# Shaping an antibody interface against acylphosphatase

A tyrosine in a loop of acylphosphatase marked the site studied here, alongside helices that mixed nonpolar and charged side chains. The binder was an antibody Fv. All structures and binding outcomes were computed, and none was measured in an experiment.

Target sequence: MGIPDIRMLISVEFEVFGHVQGCYFTKYTRDLCTKAGIKGWVKNSKQGTIIGKIQGPKEEVNRMIDWLSKEGSPGCQIEKCILQNTTTLNRLDYKDFAIRF

Starting Fv: VH: QVQLVQSGAEVKKPGASVKVSCKASGYTFSRFPINWMRQAPGQGLEWMGWIHPGLRLTTYADKFQGRVTFTLDTSISTAYMELSRLRSDDTAVYYCARRGKEGTREILAVSIWGQGTLVTVSS VL: DVVMTQSPLSLPVTLGQPASISCRSSQSLLDDDGDNFLHWYLQKPGQSPQLLIYLASNRASGVPDRFSGSGSGTDFTLKISRVEAEDVGVYYCMQQDLLTGTFGQGTKLEIK

A model of the two together, with the target as the first chain:
């Protein structure tokens, strides 16, 4: 099918609480987002949480949010995931998905 | 208890397709990728790729790109591997597998394997 | 593409003696967090593969302590301190990270 993708783009900021550092969470997030075509960034916060921003087509972003909120990387224990600043976009703000430090 | 149960042996002719099923039980199907491997008689293991049911993501090893398709039926917690344009050198045991746990920690390595499905391709 | 090369491909061993299997990758398997994405499997005759060692050096649950893994980067070794009859089979190293995987060719261990 040669129809351009016109699905709505969204941007979501997130913070994942729990035993979520030291279990490859940022690596899984980067690799899965990259595979899914989702752009943005993720990092380990100094407060022991995982924080980041994801942008892409609404359906793919929503599946990633579900992963961030309920599954996470192998061996983690998620207590909660807070979402903030959900908005629609006309264009993505990032060219790739990166781990920040 | 986590289990992966595969469909039975198949005999196919060159040029046909085969679809092997892998029924998962004992865990939340959407949480783990299903990996696919094969092993020709007397030969080593080959990794074919994986599918993540929850994220709807697939990866195919380069050797199989264009001939293999991974699909799902989430209502019955089942993954499928379809290999098309079969050749005699596609004769192999096909395995599905999932990452395991060590204590409370999930590990990156697959450690839970299906029993294997022999696919024989003969003229 | 990562290429995994095992040596030897055939390993006859006297019962009770040590055995050593080498695995070399074409690319470093060491990640930024200091883990090596290299795993070892044993496939006994007629069985599915079983995990022995994950992340280069961690023994999987239920694996006897005579098995050990070592190495980093591109060079890895599986050692069996004293080979027993149930150790017969084919040993595979595997590179497997979060998205991809590649097996070595296998090493057939036999009791001579």
């Amino acid at each position: 099918m040669g129809i351009p993708d016109i699905r709505m783009l969204i941007s979501v900021e997130f913070e994942v609480f729990g035993h979520v550092q030291g279990c490859y969470f940022t690596k899984y997030t980067r690799d899965l987002c990259t595979k899914a075509g989702i752009k943005g960034w993720v990092k380990n916060s100094k407060q022991g949480t995982i924080i980041g921003k994801i942008q892409g087509p609404k359906e793919e972003v929503n599946r990633m949010i579900d992963w961030l909120s309920k599954e996470g990387s192998p061996g983690c224990q998620i207590e909660k995931c807070i979402l903030q600043n959900t908005t629609t976009l006309n264009r993505l703000d990032y060219k790739d998905f990166a781990i920040r430090f | 208890q986590v289990q992966l149960v595969q469909s039975g042996a198949e005999v196919k002719k060159p040029g046909a397709s085969v679809k092997v099923s892998c029924k998962a039980s004992g865990y939340t199907f959407s949480r783990f990728p299903i990996n696919w491997m094969r092993q020709a008689p007397g030969q080593g293991l080959e990794w074919m790729g994986w599918i993540h049911p929850g994220l709807r993501l697939t990866t195919y090893a380069d050797k199989f790109q264009g001939r293999v398709t991974f699909t799902l039926d989430t209502s019955i917690s089942t993954a499928y591997m379809e290999l098309s344009r079969l050749r005699s050198d596609d004769t192999a045991v096909y395995y599905c597998a999932r990452r395991g746990k060590e204590g409370t920690r999930e590990i990156l390595a697959v450690s839970i394997w299906g029993q294997g499905t022999l696919v024989t391709v003969s003229s | 593409d990562v290429v995994m090369t095992q040596s030897p491909l055939s390993l006859p061993v006297t019962l009770g003696q040590p055995a050593s299997i080498s695995c070399r990758s074409s690319q470093s398997l060491l990640d930024d967090d200091g883990d090596n994405f290299l795993h070892w499997y044993l496939q006994k005759p007629g069985q599915s593969p079983q995990l022995l060692i994950y992340l280069a050096s961690n023994r999987a649950s239920g694996v006897p302590d005579r098995f050990s893994g070592s190495g980093s980067g591109t060079d890895f070794t599986l050692k069996i301190s004293r080979v027993e009859a149930e150790d017969v089979g084919v040993y595979y190293c595997m590179q497997q990270d979060l998205l991809t995987g590649t097996f070595g060719q296998g090493t057939k261990l036999e009791i001579k």

Residues were numbered sequentially along each chain, not by an antibody scheme. Binder residues are labelled heavy or light, and unlabelled residues belong to the target.

At the outset, CDR-L1 met that tyrosine, Y24, and nearby K27. CDR-H2 lay against the helices bearing L32, K35 and W67, while CDR-H3 reached Y28 and P74. Each step was compared with the parent sequence, meaning the best design up to that point.

## Step 1: heavy E106→Y

In silico, heavy E106→Y left affinity about unchanged. The glutamate had rested against P74, whereas the tyrosine formed a backbone-to-backbone hydrogen bond with G75. Heavy R99 also gained a salt bridge to E71, and heavy R105 a hydrogen bond to the G75 backbone. These new contacts brought no net advantage, so the parent sequence was kept.

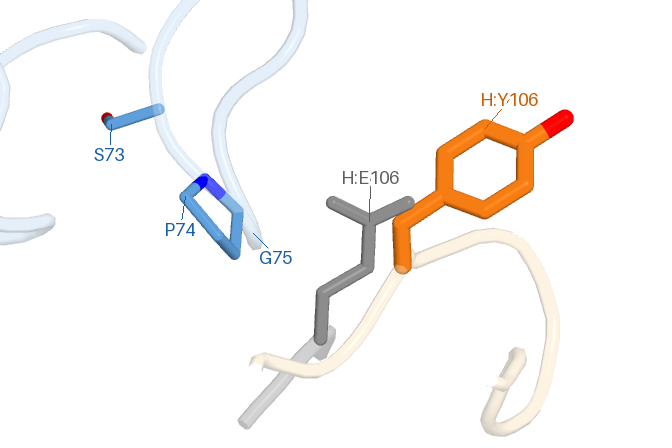
Heavy E106→Y beside S73, P74 and G75, with the old side chain gray, the new one orange and target residues blue. Only one of the repeated predictions is pictured each time, with dashes for its possible hydrogen bonds; only those that persist from model to model count as bonds in the text.

## Step 2: heavy R99→Q

The heavy R99→Q variant was predicted to bind about as well as the parent sequence. Arginine had packed against P74, which the shorter glutamine only grazed. That packing apparently mattered little in this background, and the substitution was not adopted.

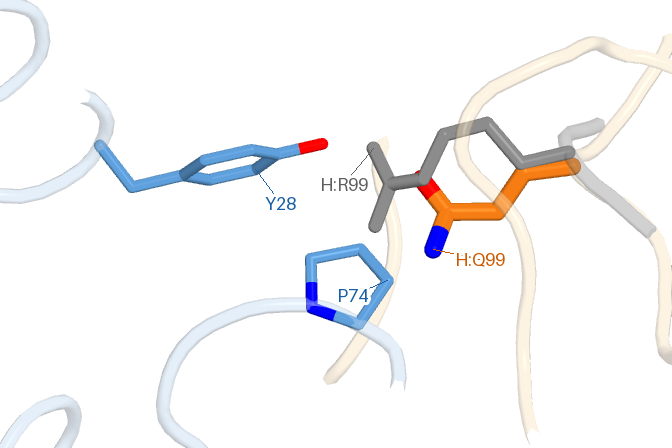
Heavy R99→Q with target Y28 and P74.

## Step 3: heavy L57→Q

The model suggested that heavy L57→Q lowered affinity. Leucine had lain against K35 and A36. Glutamine kept the K35 contact and hydrogen-bonded to the L32 backbone, but lost A36. The polar bond probably did not repay the lost nonpolar packing, and leucine stayed.

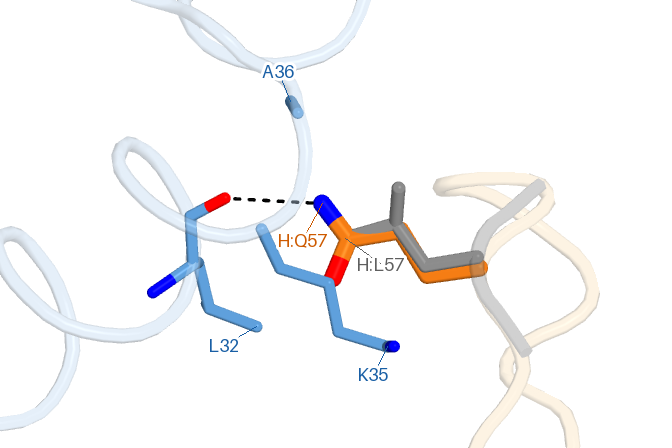
Heavy L57→Q with target L32, K35 and A36.

## Step 4: light L55→W

Against the parent sequence, light L55→W ranked far lower for predicted binding. This CDR-L2 leucine had only brushed Y24. Tryptophan packed against it, and heavy E106 gained a hydrogen bond to Y28. The contacts did not explain the large drop, and the variant was discarded.

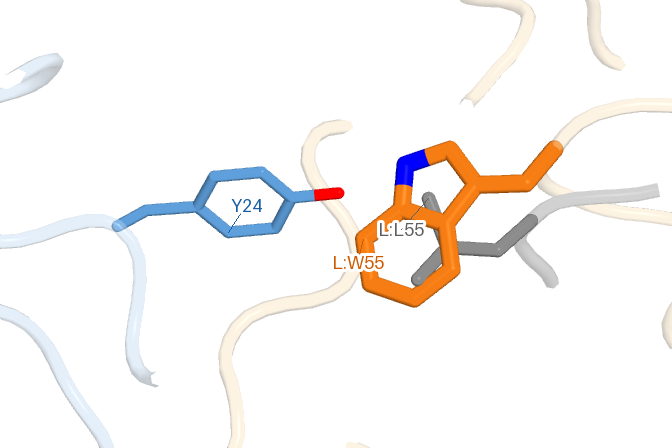
Light L55→W beside target Y24.

## Step 5: heavy L108→M

In silico, heavy L108→M raised affinity. Leucine at this CDR-H3 position had contacted Y28, while methionine reached both Y24 and Y28. Its flexible, unbranched chain and polarizable sulfur suit aromatic neighbours, which plausibly accounted for the gain. This variant became the parent sequence.

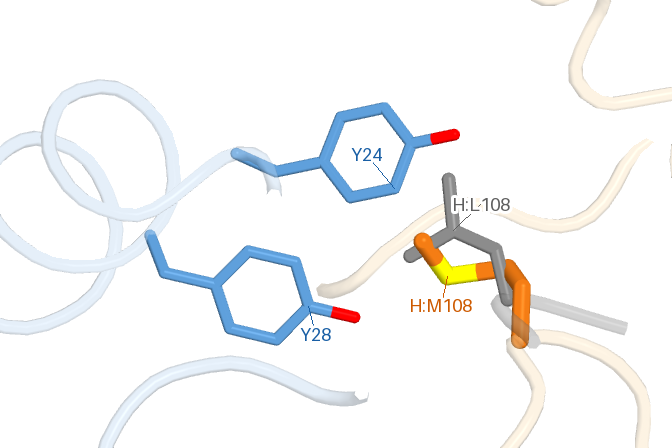
Heavy L108→M with target Y24 and Y28.

## Step 6: heavy P33→F

For heavy P33→F, the prediction was tighter binding. The CDR-H1 proline had made no lasting contact with the target, but phenylalanine reached L32, probably burying more nonpolar surface.

Other contacts changed too. Heavy I107 and heavy M108 settled against P74 and heavy T59 hydrogen-bonded to K35, while heavy R31 lost a salt bridge with D66 and its closeness to the like-charged K70. The substitution was carried forward.

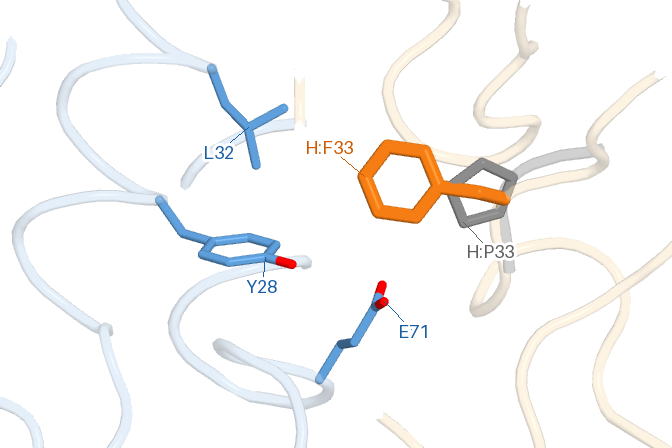
Heavy P33→F with target Y28, L32 and E71.

## Step 7: heavy H52→W

The model suggested that heavy H52→W left affinity far lower than before. Histidine had hydrogen-bonded to E71, and tryptophan traded that bond for packing against Y28, L32 and W67. Meanwhile heavy L55 lost L32 and M64, and heavy R56 lost its packing against R63. The larger ring seemed to gain contacts at the expense of its CDR-H2 neighbours, and histidine was retained.

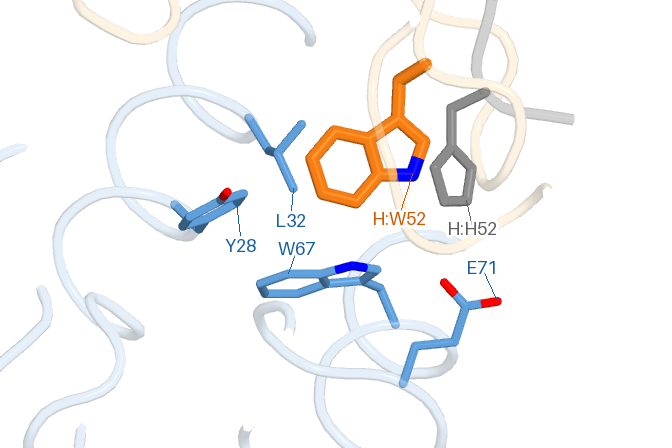
Heavy H52→W among target Y28, L32, W67 and E71.

## Step 8: heavy W50→E

Compared with the parent sequence, heavy W50→E ranked much lower for computed binding. Tryptophan had packed against K35, and glutamate formed a salt bridge with it instead. The binder shifted, losing the hydrogen bonds from heavy H52 to E71 and from the heavy T58 backbone to K35. Lysine offers a hydrocarbon stalk as well as a charge, and a broad ring against it may have steadied CDR-H2. Tryptophan stayed.

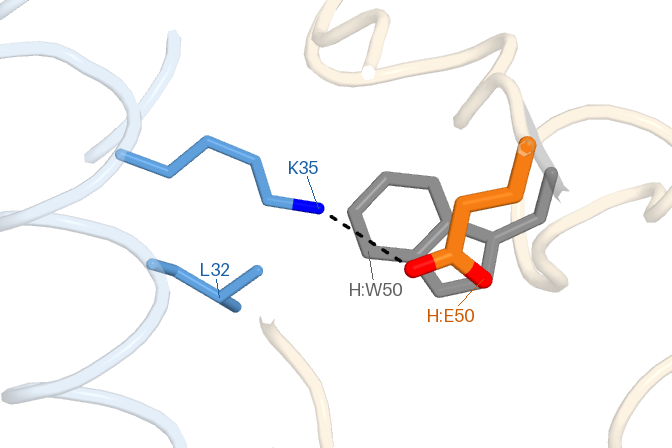
Heavy W50→E with target L32 and K35.

## Step 9: heavy L55→Y + light D35→E

In silico, heavy L55→Y + light D35→E sharply reduced affinity. Heavy L55 had nestled among L32, R63, M64 and W67, and light D35 had both packed against and hydrogen-bonded to Y24. The variant could not be placed reliably on the target, so its contacts were unknown. This step alone could not assign blame, and neither substitution was kept.

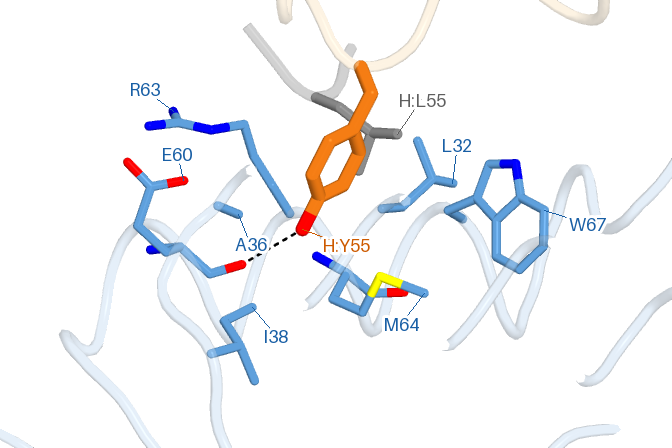
Heavy L55→Y with target residues including L32, R63, M64 and W67.

## Step 10: heavy L57→Y

The heavy L57→Y variant was expected to bind far more weakly. Leucine by now touched L32, K35 and A36, of which tyrosine kept only A36. Heavy L55 also lost M64, and heavy R56 no longer packed against R63. The rigid ring probably fitted poorly and disturbed the loop, so the parent sequence stood.

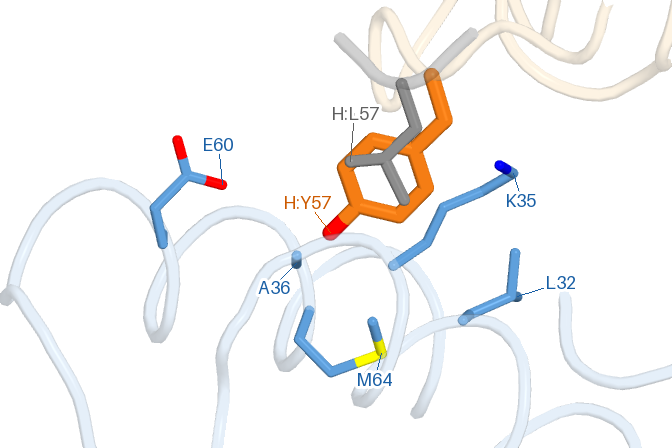
Heavy L57→Y with target L32, K35, A36, E60 and M64.

## Step 11: heavy R99→Q

The model suggested that heavy R99→Q, repeated on the current parent sequence, lowered affinity. Here arginine made a salt bridge with E71 as well as touching P74, and glutamine held no stable contact. Loss of that bridge, absent from the parent in step 2, plausibly explained the different result. Arginine was kept, and the lesson was that a substitution's effect can depend on its background.

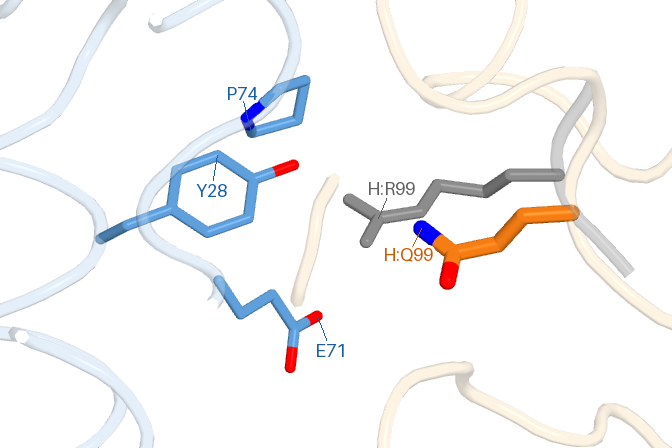
Heavy R99→Q with target Y28, E71 and P74.

## Step 12: heavy L57→E

Benchmarked against the parent sequence, heavy L57→E ranked far lower for predicted binding. Glutamate kept K35 and A36 but lost L32, and it formed no salt bridge with the lysine. It was rejected. Together with glutamine and tyrosine, it implied that this position preferred a compact, nonpolar side chain.

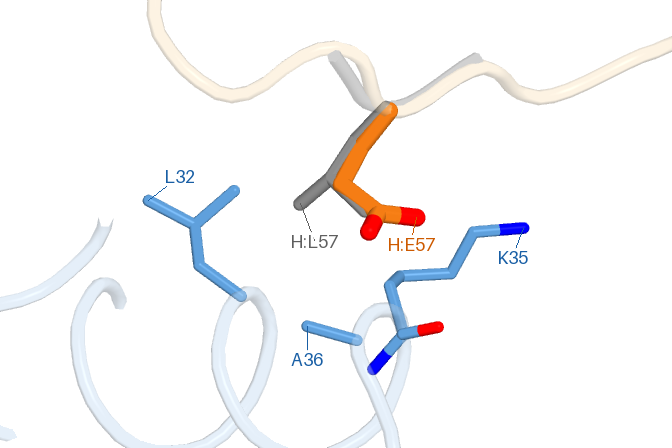
Heavy L57→E with target L32, K35 and A36.

## Step 13: heavy L55→Y

In silico, heavy L55→Y alone greatly lowered affinity. Once more, replacing the leucine that sat among L32, R63, M64 and W67 left no trustworthy arrangement of the complex. This substitution was therefore sufficient for a loss like that in step 9, probably because tyrosine was too bulky or polar for the space. Leucine remained.

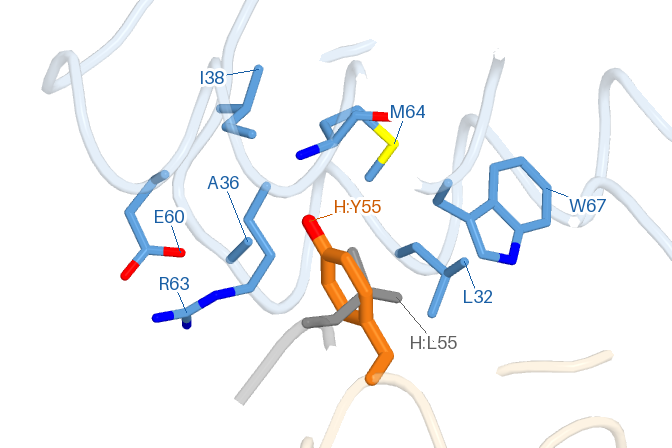
Heavy L55→Y with target residues including L32, A36, M64 and W67.

## Step 14: light F37→L

The light F37→L variant was predicted to bind better. Phenylalanine had packed against Y24, which leucine scarcely reached, so the local contact did not explain the gain. Elsewhere, heavy R99 exchanged its P74 contact for a hydrogen bond to Y28, and light L99 met target D31. The smaller side chain may have let its surroundings settle differently. It joined the parent sequence.

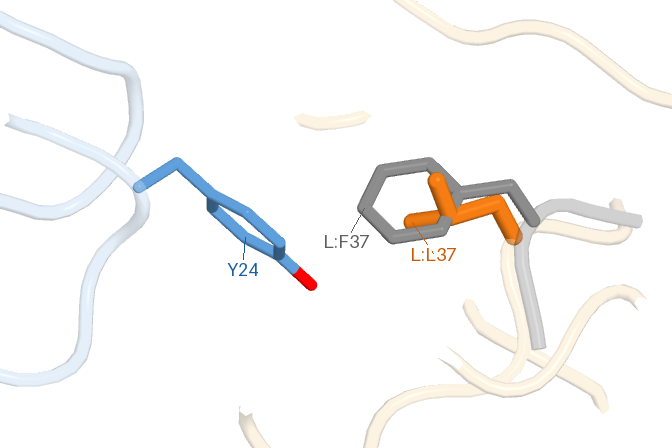
Light F37→L beside target Y24.

## Step 15: heavy L55→Y + heavy T58→W

The model suggested that heavy L55→Y + heavy T58→W left affinity much lower. Tyrosine retained leucine's packing partners and hydrogen-bonded to the M64 backbone, but the binder moved. Tryptophan only skimmed K35, without the backbone hydrogen bond that threonine had made, and heavy H52 lost its bond to E71.

New contacts from heavy R31 to E71 and S73 did not compensate. The result fitted the earlier trouble with this tyrosine, although the tryptophan's share was not isolated. Both were dropped.

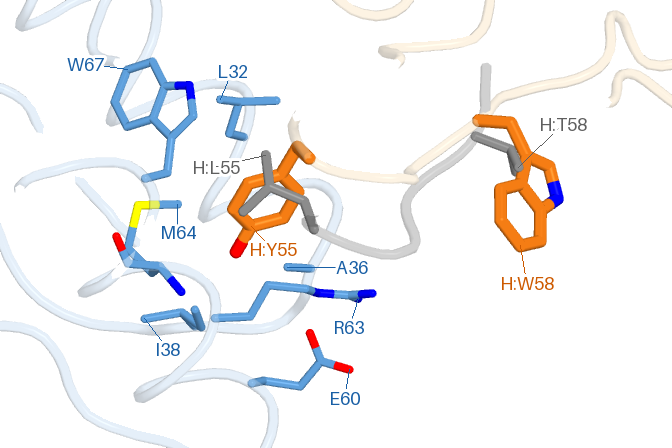
Heavy L55→Y + heavy T58→W with target residues including L32, R63, M64 and W67.

## Step 16: heavy R56→W

Relative to the parent sequence, heavy R56→W ranked lower for modelled binding. Arginine had packed against R63 despite their shared positive charge. Tryptophan preserved the packing and removed the apparent repulsion, so the contacts offered no reason for the loss. Arginine stayed.

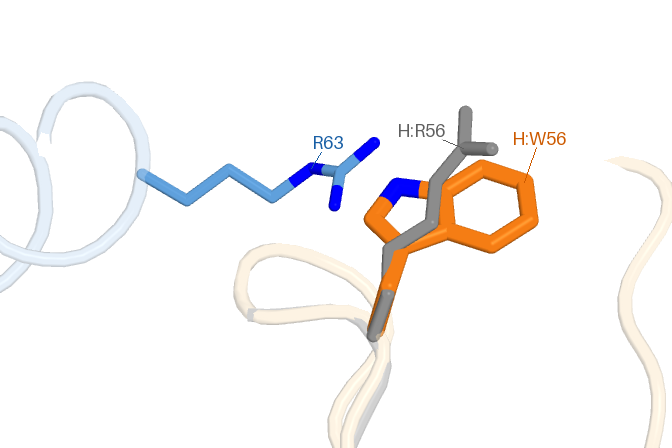
Heavy R56→W beside target R63.

## Step 17: heavy R31→F + heavy F32→H

In silico, heavy R31→F + heavy F32→H raised affinity. Heavy F31 lay against K70 as the arginine had, and heavy H32, like its predecessor, hardly touched E71. Heavy H52 gained packing against E71, and heavy R99 returned to P74. Removing a positive charge beside K70 may have helped, but neither substitution was tested alone. They were carried forward together.

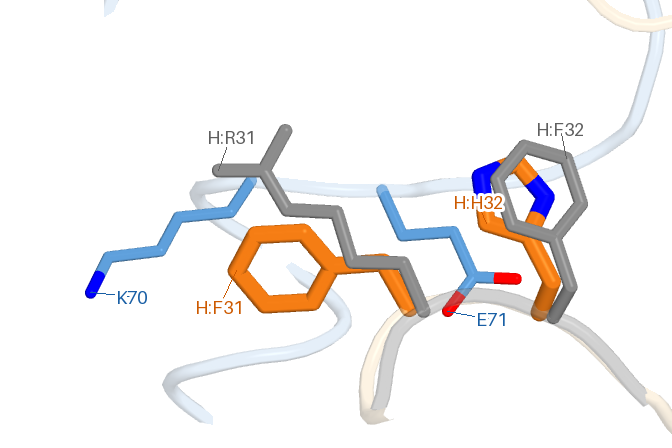
Heavy R31→F + heavy F32→H with target K70 and E71.

## Step 18: light D35→M

For light D35→M, predicted binding was about the same. Methionine kept the packing against Y24 but gave up aspartate's hydrogen bond. Light D31 gained a hydrogen bond to Y24, while light D33 lost one to its backbone. The loop seemed able to redistribute these contacts, and the parent sequence was left unchanged.

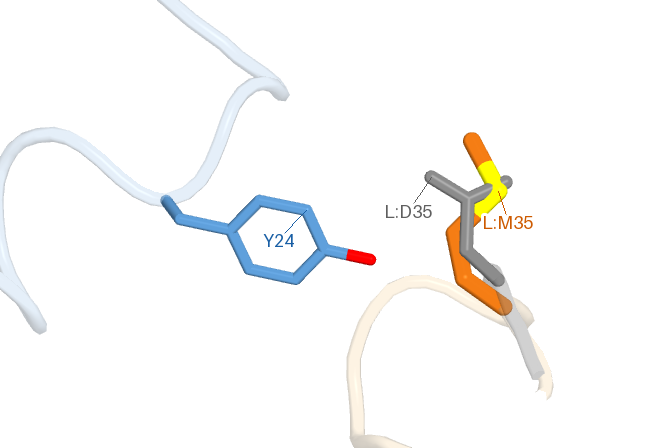
Light D35→M beside target Y24.

## The final design

The best design came from step 17 and carried heavy R31→F + heavy F32→H + heavy P33→F + heavy L108→M + light F37→L. Its predicted binding was far better than that of the starting Fv, and its interface was modelled with confidence.

Final Fv: VH: QVQLVQSGAEVKKPGASVKVSCKASGYTFSFHFINWMRQAPGQGLEWMGWIHPGLRLTTYADKFQGRVTFTLDTSISTAYMELSRLRSDDTAVYYCARRGKEGTREIMAVSIWGQGTLVTVSS VL: DVVMTQSPLSLPVTLGQPASISCRSSQSLLDDDGDNLLHWYLQKPGQSPQLLIYLASNRASGVPDRFSGSGSGTDFTLKISRVEAEDVGVYYCMQQDLLTGTFGQGTKLEIK

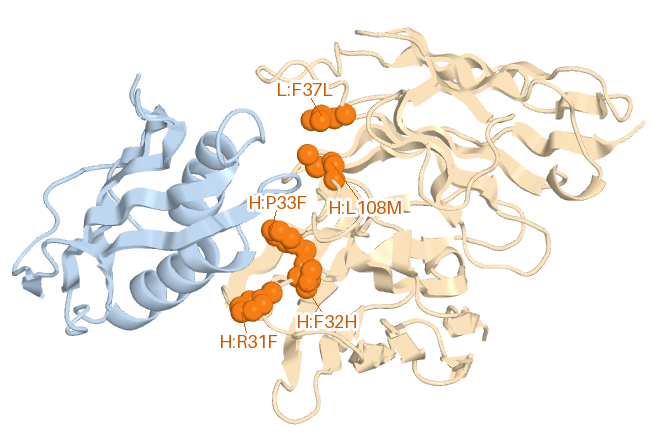
The whole final complex, with the target pale blue, the binder pale orange and side chains that differ from the start as orange spheres.

## What this target wanted from a binder

On the helices, the predictions favored preserving the close fit of CDR-H2. That meant moderately sized nonpolar side chains at heavy L55, among L32, R63, M64 and W67, and at heavy L57, against L32, K35 and A36. They also favored the ring of heavy W50 against K35, the hydrogen bond from heavy H52 to E71, and arginine over tryptophan at heavy position 56. Heavy T58 and heavy T59 supplied hydrogen bonds to K35.

Around that core, the predictions rewarded nonpolar side chains that reached additional surface: aromatic heavy F33 against L32, and flexible heavy M108, which ended against Y24 and P74. Heavy F31 and heavy H32 were supported only as a pair. Heavy R99 was worth keeping, although its partners varied and it finished against Y28 and P74.

On the light chain, the favored design paired the acidic light D31 and light D33 with K27. Near Y24, leucine was preferred to the aromatic alternatives at light positions 37 and 55, while light position 35 accepted either aspartate or methionine.

The predictions argued against larger aromatic rings at heavy positions 52, 55 and 57, polar replacements for heavy L57, and trading heavy W50 for a salt bridge. A new contact was a poor guide to predicted affinity when it came at the cost of the surrounding fit.